# Editing a nanobody against RraB

The target was RraB, a ribonuclease E inhibitor from Sphingomonadaceae, and the sequence used may cover just one domain. The site combined a helical face rich in charged residues with a neighbouring stretch of β-sheet.

Target sequence: MVGAAVIDAVADVEIRWQSHVVTLFDENAEVLRGMRDRGVDLDVERTVDFSHIFPTERDAHNFIQACSKAGFAAVKTTVADMDDFDVTVSKAMTPSCVQISETEDLLGKLASRHNGRADGWGFWSN

Starting nanobody: QVQLQESGGGLVQAGGSLRLSCAASRSDWSIYDANWYRQPPGMQRELVATIGGDGSTKYADSVKGRFTISRDRARNTVYLQMNSLKPEDTGVYYCNAAFLVGGFIWAGSYWGQGTQVTVSS

Structure prediction before any mutation:
Amino acid sequence: MVGAAVIDAVADVEIRWQSHVVTLFDENAEVLRGMRDRGVDLDVERTVDFSHIFPTERDAHNFIQACSKAGFAAVKTTVADMDDFDVTVSKAMTPSCVQISETEDLLGKLASRHNGRADGWGFWSN
Amino acid sequence: QVQLQESGGGLVQAGGSLRLSCAASRSDWSIYDANWYRQPPGMQRELVATIGGDGSTKYADSVKGRFTISRDRARNTVYLQMNSLKPEDTGVYYCNAAFLVGGFIWAGSYWGQGTQVTVSS
């Protein structure tokens, strides 16, 4: 009885973690398939921008420093009419679903440690 | 940067119909691809329907023949027509979209707050 309950708890954690990553991958796969169907060339390297929003300037600053330590280039984007603070992380990649989703997940988790959240990703279509 | 707003949910008896809407907060952010997801009580979010930039559609097996996704480009709005509703269709329905802004494509975490659909037996 006790051993079964412990095993179930461990399985639930693994399923939750895997479900989170799979969900991002599945969402991005549908988006990228649509882009390819419309003729966007996804087989060339592009600069992909990942946007993040923070409630305070201090939070945004701390995220930028954490990104730098992790080897990412991050730039605070100031929006004059908003209370939120935006930070864009740019990374050169061939925009595969795996690279987009893993980068979005990694940066989103890092942002959440500083009270922020991911706010999309993008690139110039041509 | 952009907000999506779902609407059209409510309480309906089994066999009934509802039409959900998903509108973008900015007209200069054209909906490019869009998806409807739902989250049944106590379960994880699941994909229901997709519409691509070319108008192609895909549906979960559980809703094929009953649900129709469509897009009105003039209103920058995506719809989910839900017919022959079953209690199993109960949940919070979310839309997600990618956008075209000039030559820049934005995607990822653009979700609405959701709209509740409750189907009573």

All structures here were computed, and every outcome is a prediction drawn from them rather than a measurement. Numbering is sequential along each chain, not by an antibody scheme.

At the start, the nanobody's CDR3 lay along target residues Asp119 to Ser125, making backbone hydrogen bonds, while CDR1 and CDR2 faced the helix carrying target Glu30 and Arg38. Each variant was made from the best nanobody so far, the working design, and compared with it.

## 1. D54E

Binder Asp54, in CDR2, sat near the like charge of target Asp37, and D54E lengthened it by a methylene. The variant scored level with the starting design, which stayed in place. Glu54 only grazed target Arg38, so the extra reach apparently bought no useful ion pair.

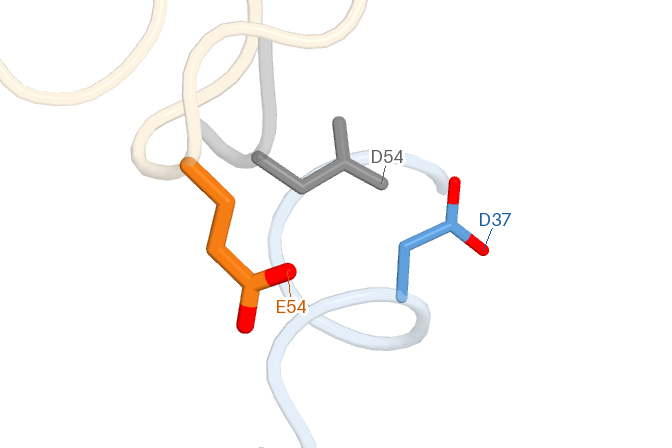
D54E beside target Asp37, with the old side chain gray, the new one orange and target residues blue. Each close-up shows one of several predicted models, with close polar atoms joined by dashes; the text counts only contacts that most of the models share.

## 2. G102D, A107V and S109A

These edits all fell in CDR3. Binder Gly102 had no lasting contact, Ala107 lay against target Trp121 and paired with its backbone, and Ser109 brushed target Glu104, Ala118 and Gly120. The variant scored above the start and became the working design.

Val107 kept the Trp121 contacts and also reached target Val31. Ala109 settled against target Ala118 and Asp119, forming a backbone hydrogen bond to the latter. Asp102 just met target Trp124, and binder Phe104 lost contact with target Asp49. Added hydrophobic packing and longer strand pairing plausibly helped, though no single edit can take the credit.

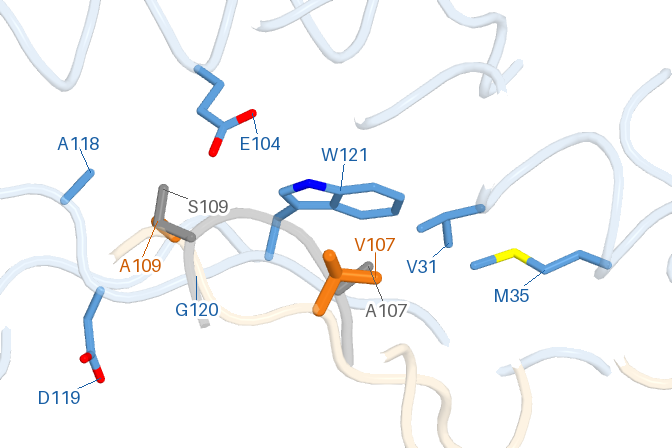
A107V and S109A among target Val31, Ala118, Asp119 and Trp121.

## 3. F104G and I105L

Binder Phe104 covered target Gly122, Phe123 and Trp124, while Ile105 touched target Met35 and Ser125 and paired with the Phe123 backbone. Removing the ring and shifting its neighbour's branch made no appreciable difference to the score, and neither edit was kept.

The nanobody did take a different pose. Gly104 skimmed target Trp124 and Asn126, and Leu105 paired with target Ser125. The tie therefore says little about whether the ring was dispensable in the original arrangement.

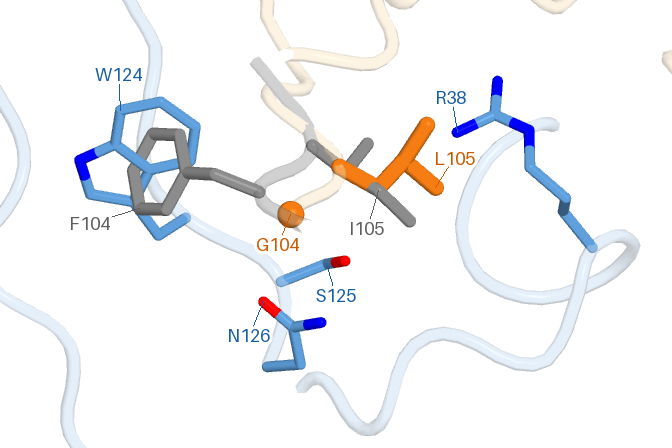
F104G and I105L near target Trp124, Ser125 and Asn126, with the old binder laid onto the new pose.

## 4. D33M and Y110A

In CDR1, binder Asp33 rested on target Gly34 and hydrogen-bonded to the Met35 backbone. In CDR3, Tyr110 lightly touched target Arg117, Ala118 and Asp119. With methionine and alanine in their places, the variant scored about even with the working design and was set aside.

Met33 leaned on target Val31, Ala110 grazed Arg117, and binder Tyr32 lost its hydrogen bond to target Arg38. New nonpolar packing may have offset the polar losses.

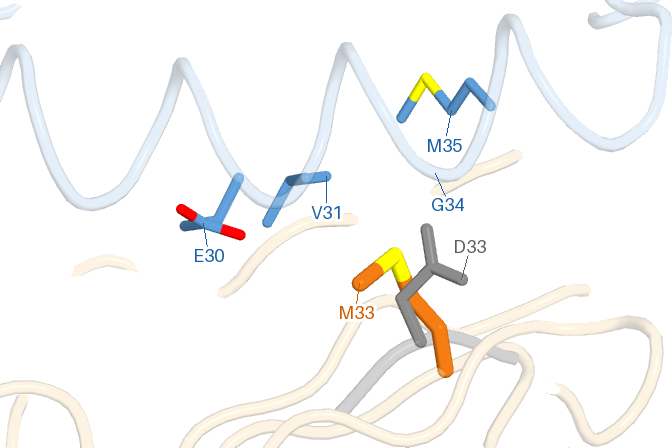
D33M with target Glu30, Val31, Gly34 and Met35.

## 5. D33S

D33S put a short, neutral side chain where binder Asp33 met target Gly34 and Met35. This scored below the working design. Ser33 made only glancing contact with target Val31 and Gly34, and the hydrogen bonds to Met35 and from binder Tyr32 to target Arg38 were both gone. Methionine had lost these too, but serine probably offered too little packing in return.

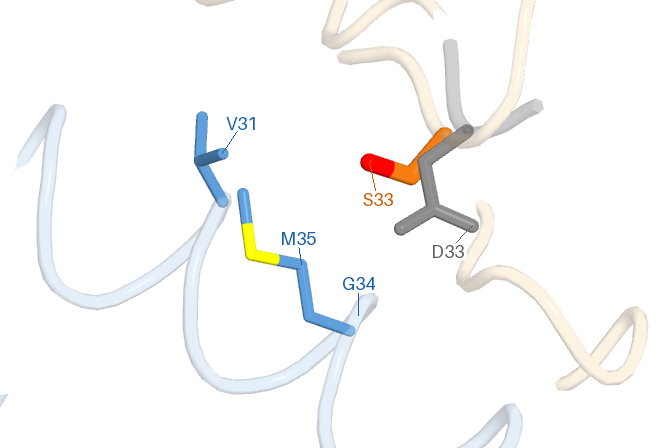
D33S beside target Val31, Gly34 and Met35.

## 6. A109F

Binder Ala109 fitted against target Ala118 and Asp119 and paired with the Asp119 backbone. Giving it a phenyl ring took the score below that of the working design.

The pose shifted, with Phe109 lying on target Val31 and pairing with Trp121 instead. Binder Trp106 gained contact with target Gly122, while binder Tyr32 lost its bond to target Arg38. The ring was probably too bulky for the original strand alignment.

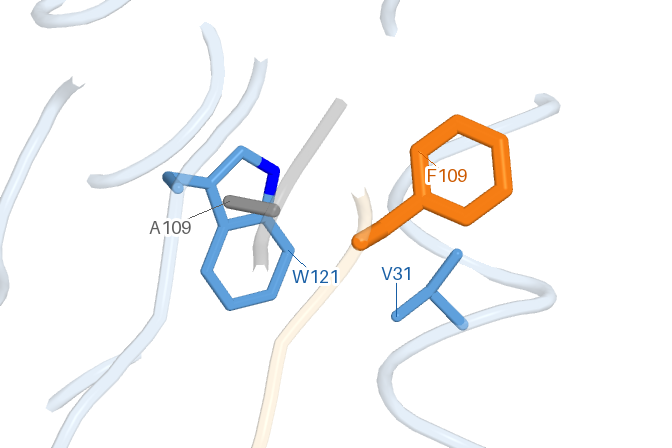
A109F with target Val31 and Trp121, the old binder laid onto the new pose.

## 7. Y32D

Binder Tyr32, in CDR1, lay against target Met35 and Arg38 and hydrogen-bonded to the arginine. Y32D exchanged its ring for a small carboxylate. The variant scored above the working design and replaced it. Asp32 gave up Met35 but stayed against Arg38, now in a salt bridge, suggesting that charge pairing was worth more here than aromatic surface.

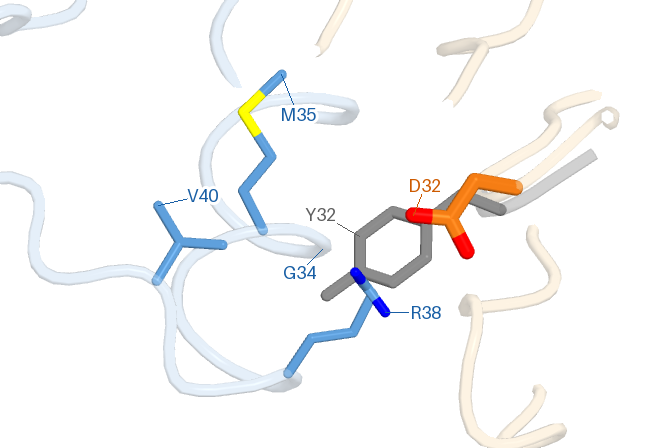
Y32D with target Gly34, Met35, Arg38 and Val40.

## 8. D32Y, D33S and V107P

These edits replaced binder Asp32, the partner of target Arg38; binder Asp33, which met target Gly34 and Met35; and binder Val107, which touched target Val31 and paired with Trp121. The result scored far below the working design.

No reliable pose emerged, so new contacts could not be read. Proline lacks the amide hydrogen used in strand pairing, making it a reasonable suspect, but earlier variants had also disfavoured both Tyr32 and Ser33.

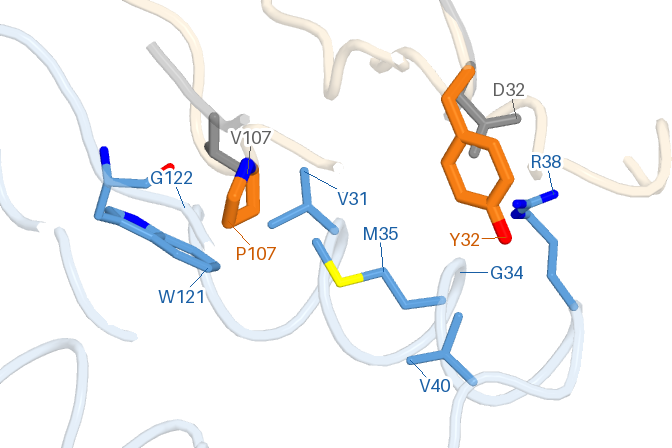
V107P and D32Y near target Val31, Arg38 and Trp121, with the variant laid onto the earlier design's pose.

## 9. W106Y, V107P and A109N

Binder Trp106 covered target Ser51, Gly120 and Trp121, while binder Val107 and Ala109 paired with the backbones of target Trp121 and Asp119. Changed together to tyrosine, proline and asparagine, they gave a variant that scored far below the working design.

Again the nanobody could not be placed with confidence. The shared V107P edit points to disrupted strand pairing, although it was never tested alone.

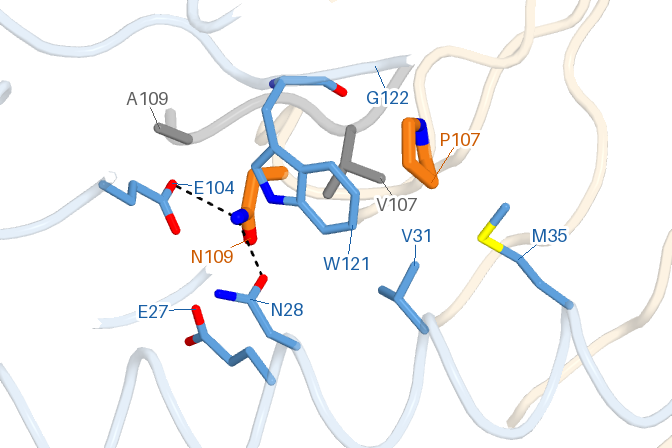
V107P and A109N with target Glu27, Val31, Trp121 and Gly122.

## 10. F104Y

F104Y added a hydroxyl to the binder ring lying over target Gly122, Phe123 and Trp124. The score hardly moved, and phenylalanine stayed. Tyr104 preserved the packing and hydrogen-bonded to target Asp49. That bond may only have repaid the cost of taking both polar groups out of water.

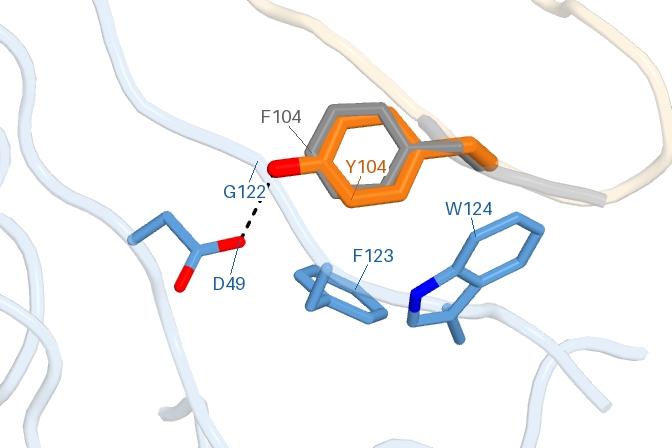
F104Y with target Asp49, Gly122, Phe123 and Trp124.

## 11. D54F and D102W

Aromatics replaced two peripheral binder aspartates: Asp54, which brushed target Asp37 and Arg38, and Asp102, which brushed target Trp124. The pair scored below the working design.

Phe54 lay against Arg38, Trp102 still only grazed Trp124, and binder Trp106 gained contact with target Asp119. These contacts do not explain the drop. Losing negative charge may have mattered, but the edits cannot be separated.

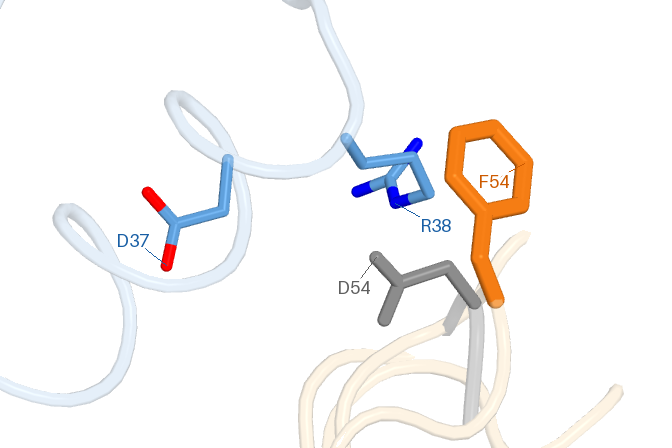
D54F beside target Asp37 and Arg38.

## 12. D102V

Here only binder Asp102 changed, its light touch on target Trp124 being its sole contact. With valine there, the variant scored far below the working design.

Val102 found no stable partner and the pose moved. Binder Trp29 and Val101 met target Trp124, and binder Phe104 reached target Asn126. Meanwhile binder Asp32 lost its packing against target Arg38, and binder Asp33 left target Gly34 and Met35. Aspartate may support a CDR3 turn that a β-branched, hydrophobic residue suits poorly.

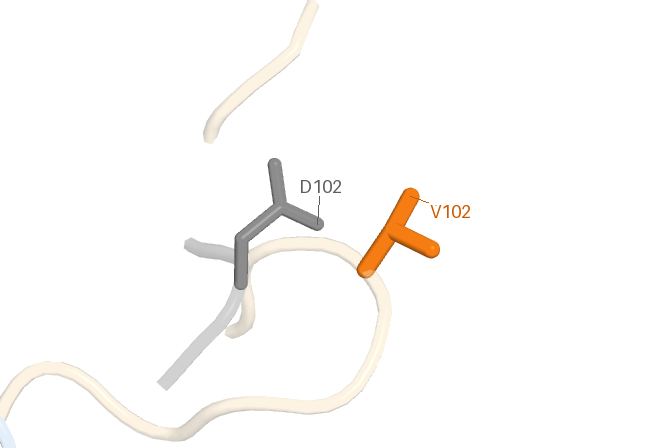
D102V, with no target residue close enough to be drawn.

## 13. W106H and A109L

W106H made the binder ring over target Ser51, Gly120 and Trp121 smaller and more polar, while A109L enlarged the residue paired with target Asp119. Their combined score fell far below the working design's.

His106 touched Gly120 and hydrogen-bonded to the Asp119 backbone, but no longer covered Ser51 or Trp121. Leu109 met target Glu27 and lost its backbone pairing. Either loss could have been responsible, and the second recalled the trouble with bulk in A109F.

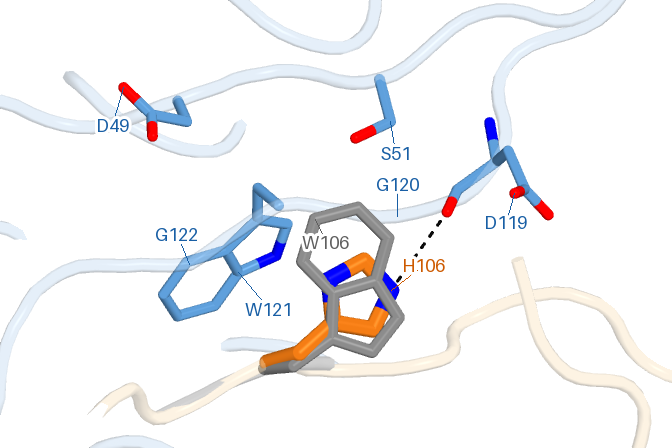
W106H with target Ser51, Asp119, Gly120 and Trp121.

## 14. W106F and G108S

Binder Trp106, still over target Ser51, Gly120 and Trp121, became phenylalanine, and binder Gly108, which skimmed target Asp119 and Gly120, became serine. This variant scored above the working design, and both edits were carried forward.

Phe106 lay along Asp119, Gly120 and Trp121, Ser108 kept the same faint contacts, and binder Asp33 lost its bond to target Met35. A compact nonpolar ring may fit well over the target glycine, or serine may have steadied the binder strand; this variant did not distinguish the two.

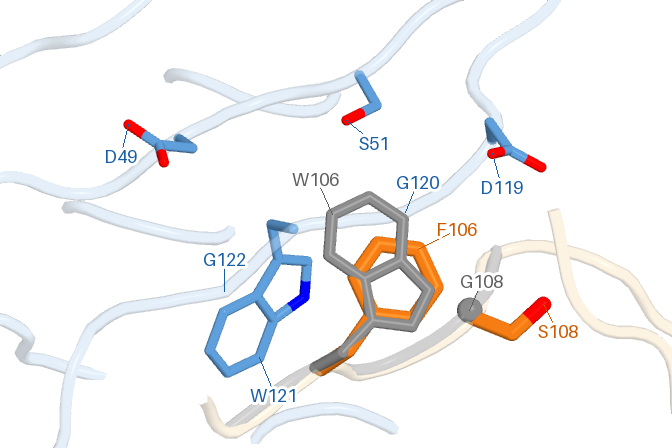
W106F and G108S with target Ser51, Asp119, Gly120 and Trp121.

## 15. L100E

Binder Leu100, in CDR3, had no persistent contact with the target. Changing it to glutamate lifted the score above the working design's, and the edit was kept. Glu100 formed a salt bridge with target Arg38, already the partner of binder Asp32. Arginine's broad guanidinium group can engage several carboxylates, which likely let an idle position join the interface.

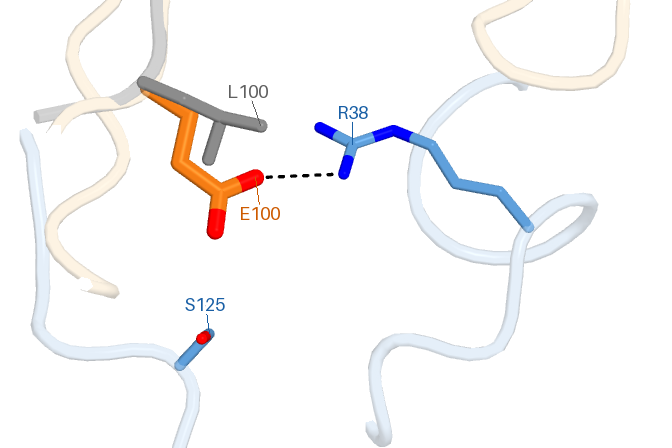
L100E with target Arg38 and Ser125.

## 16. D32Y

D32Y restored the original tyrosine where binder Asp32 formed its salt bridge with target Arg38. The reversion scored below the working design and was dropped. Tyr32 touched and hydrogen-bonded to Arg38, while binder Ile105 lost its packing against target Phe123. Glu100 apparently had not made the charge at position 32 redundant.

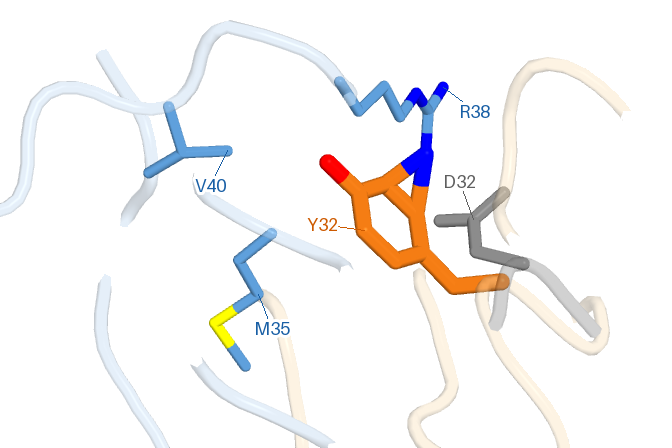
D32Y with target Met35, Arg38 and Val40.

## The final design and what the target wants

The best design was variant 15, carrying Y32D, L100E, G102D, W106F, A107V, G108S and S109A. It scored far above the start, and its interface was predicted with confidence.

Final nanobody: QVQLQESGGGLVQAGGSLRLSCAASRSDWSIDDANWYRQPPGMQRELVATIGGDGSTKYADSVKGRFTISRDRARNTVYLQMNSLKPEDTGVYYCNAAFEVDGFIFVSAYWGQGTQVTVSS

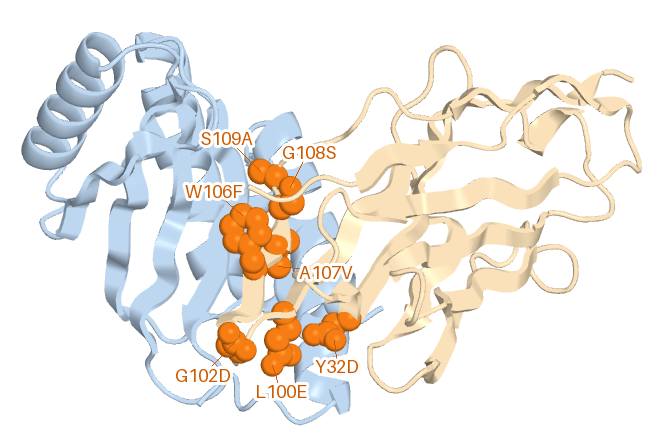
The whole final complex, with the target pale blue, the binder pale orange and side chains that differ from the start as orange spheres.

The predictions favoured a CDR3 paired with the target strand, with binder Gly103, Ile105, Val107 and Ala109 bonding to the backbones of target Ser125, Phe123, Trp121 and Asp119, respectively. Aliphatic side chains at binder positions 105 and 107 also reached the target helix at Met35 and Val31. Phenylalanine or tyrosine suited position 104, phenylalanine at 106 did well alongside Ser108, and 109 was best kept small.

On the helical face, they favoured complementary charge. Binder Asp32, Asp33 and Glu100 surrounded target Arg38, while the unedited binder Lys58 and Arg45 formed salt bridges with target Glu30 and Glu27.

The predictions argued against bulk at binder position 109, serine at 33, tyrosine at 32 and, from combined edits only, proline at 107. They also favoured keeping aspartate over a hydrophobic residue at 102, even though it scarcely touched the target.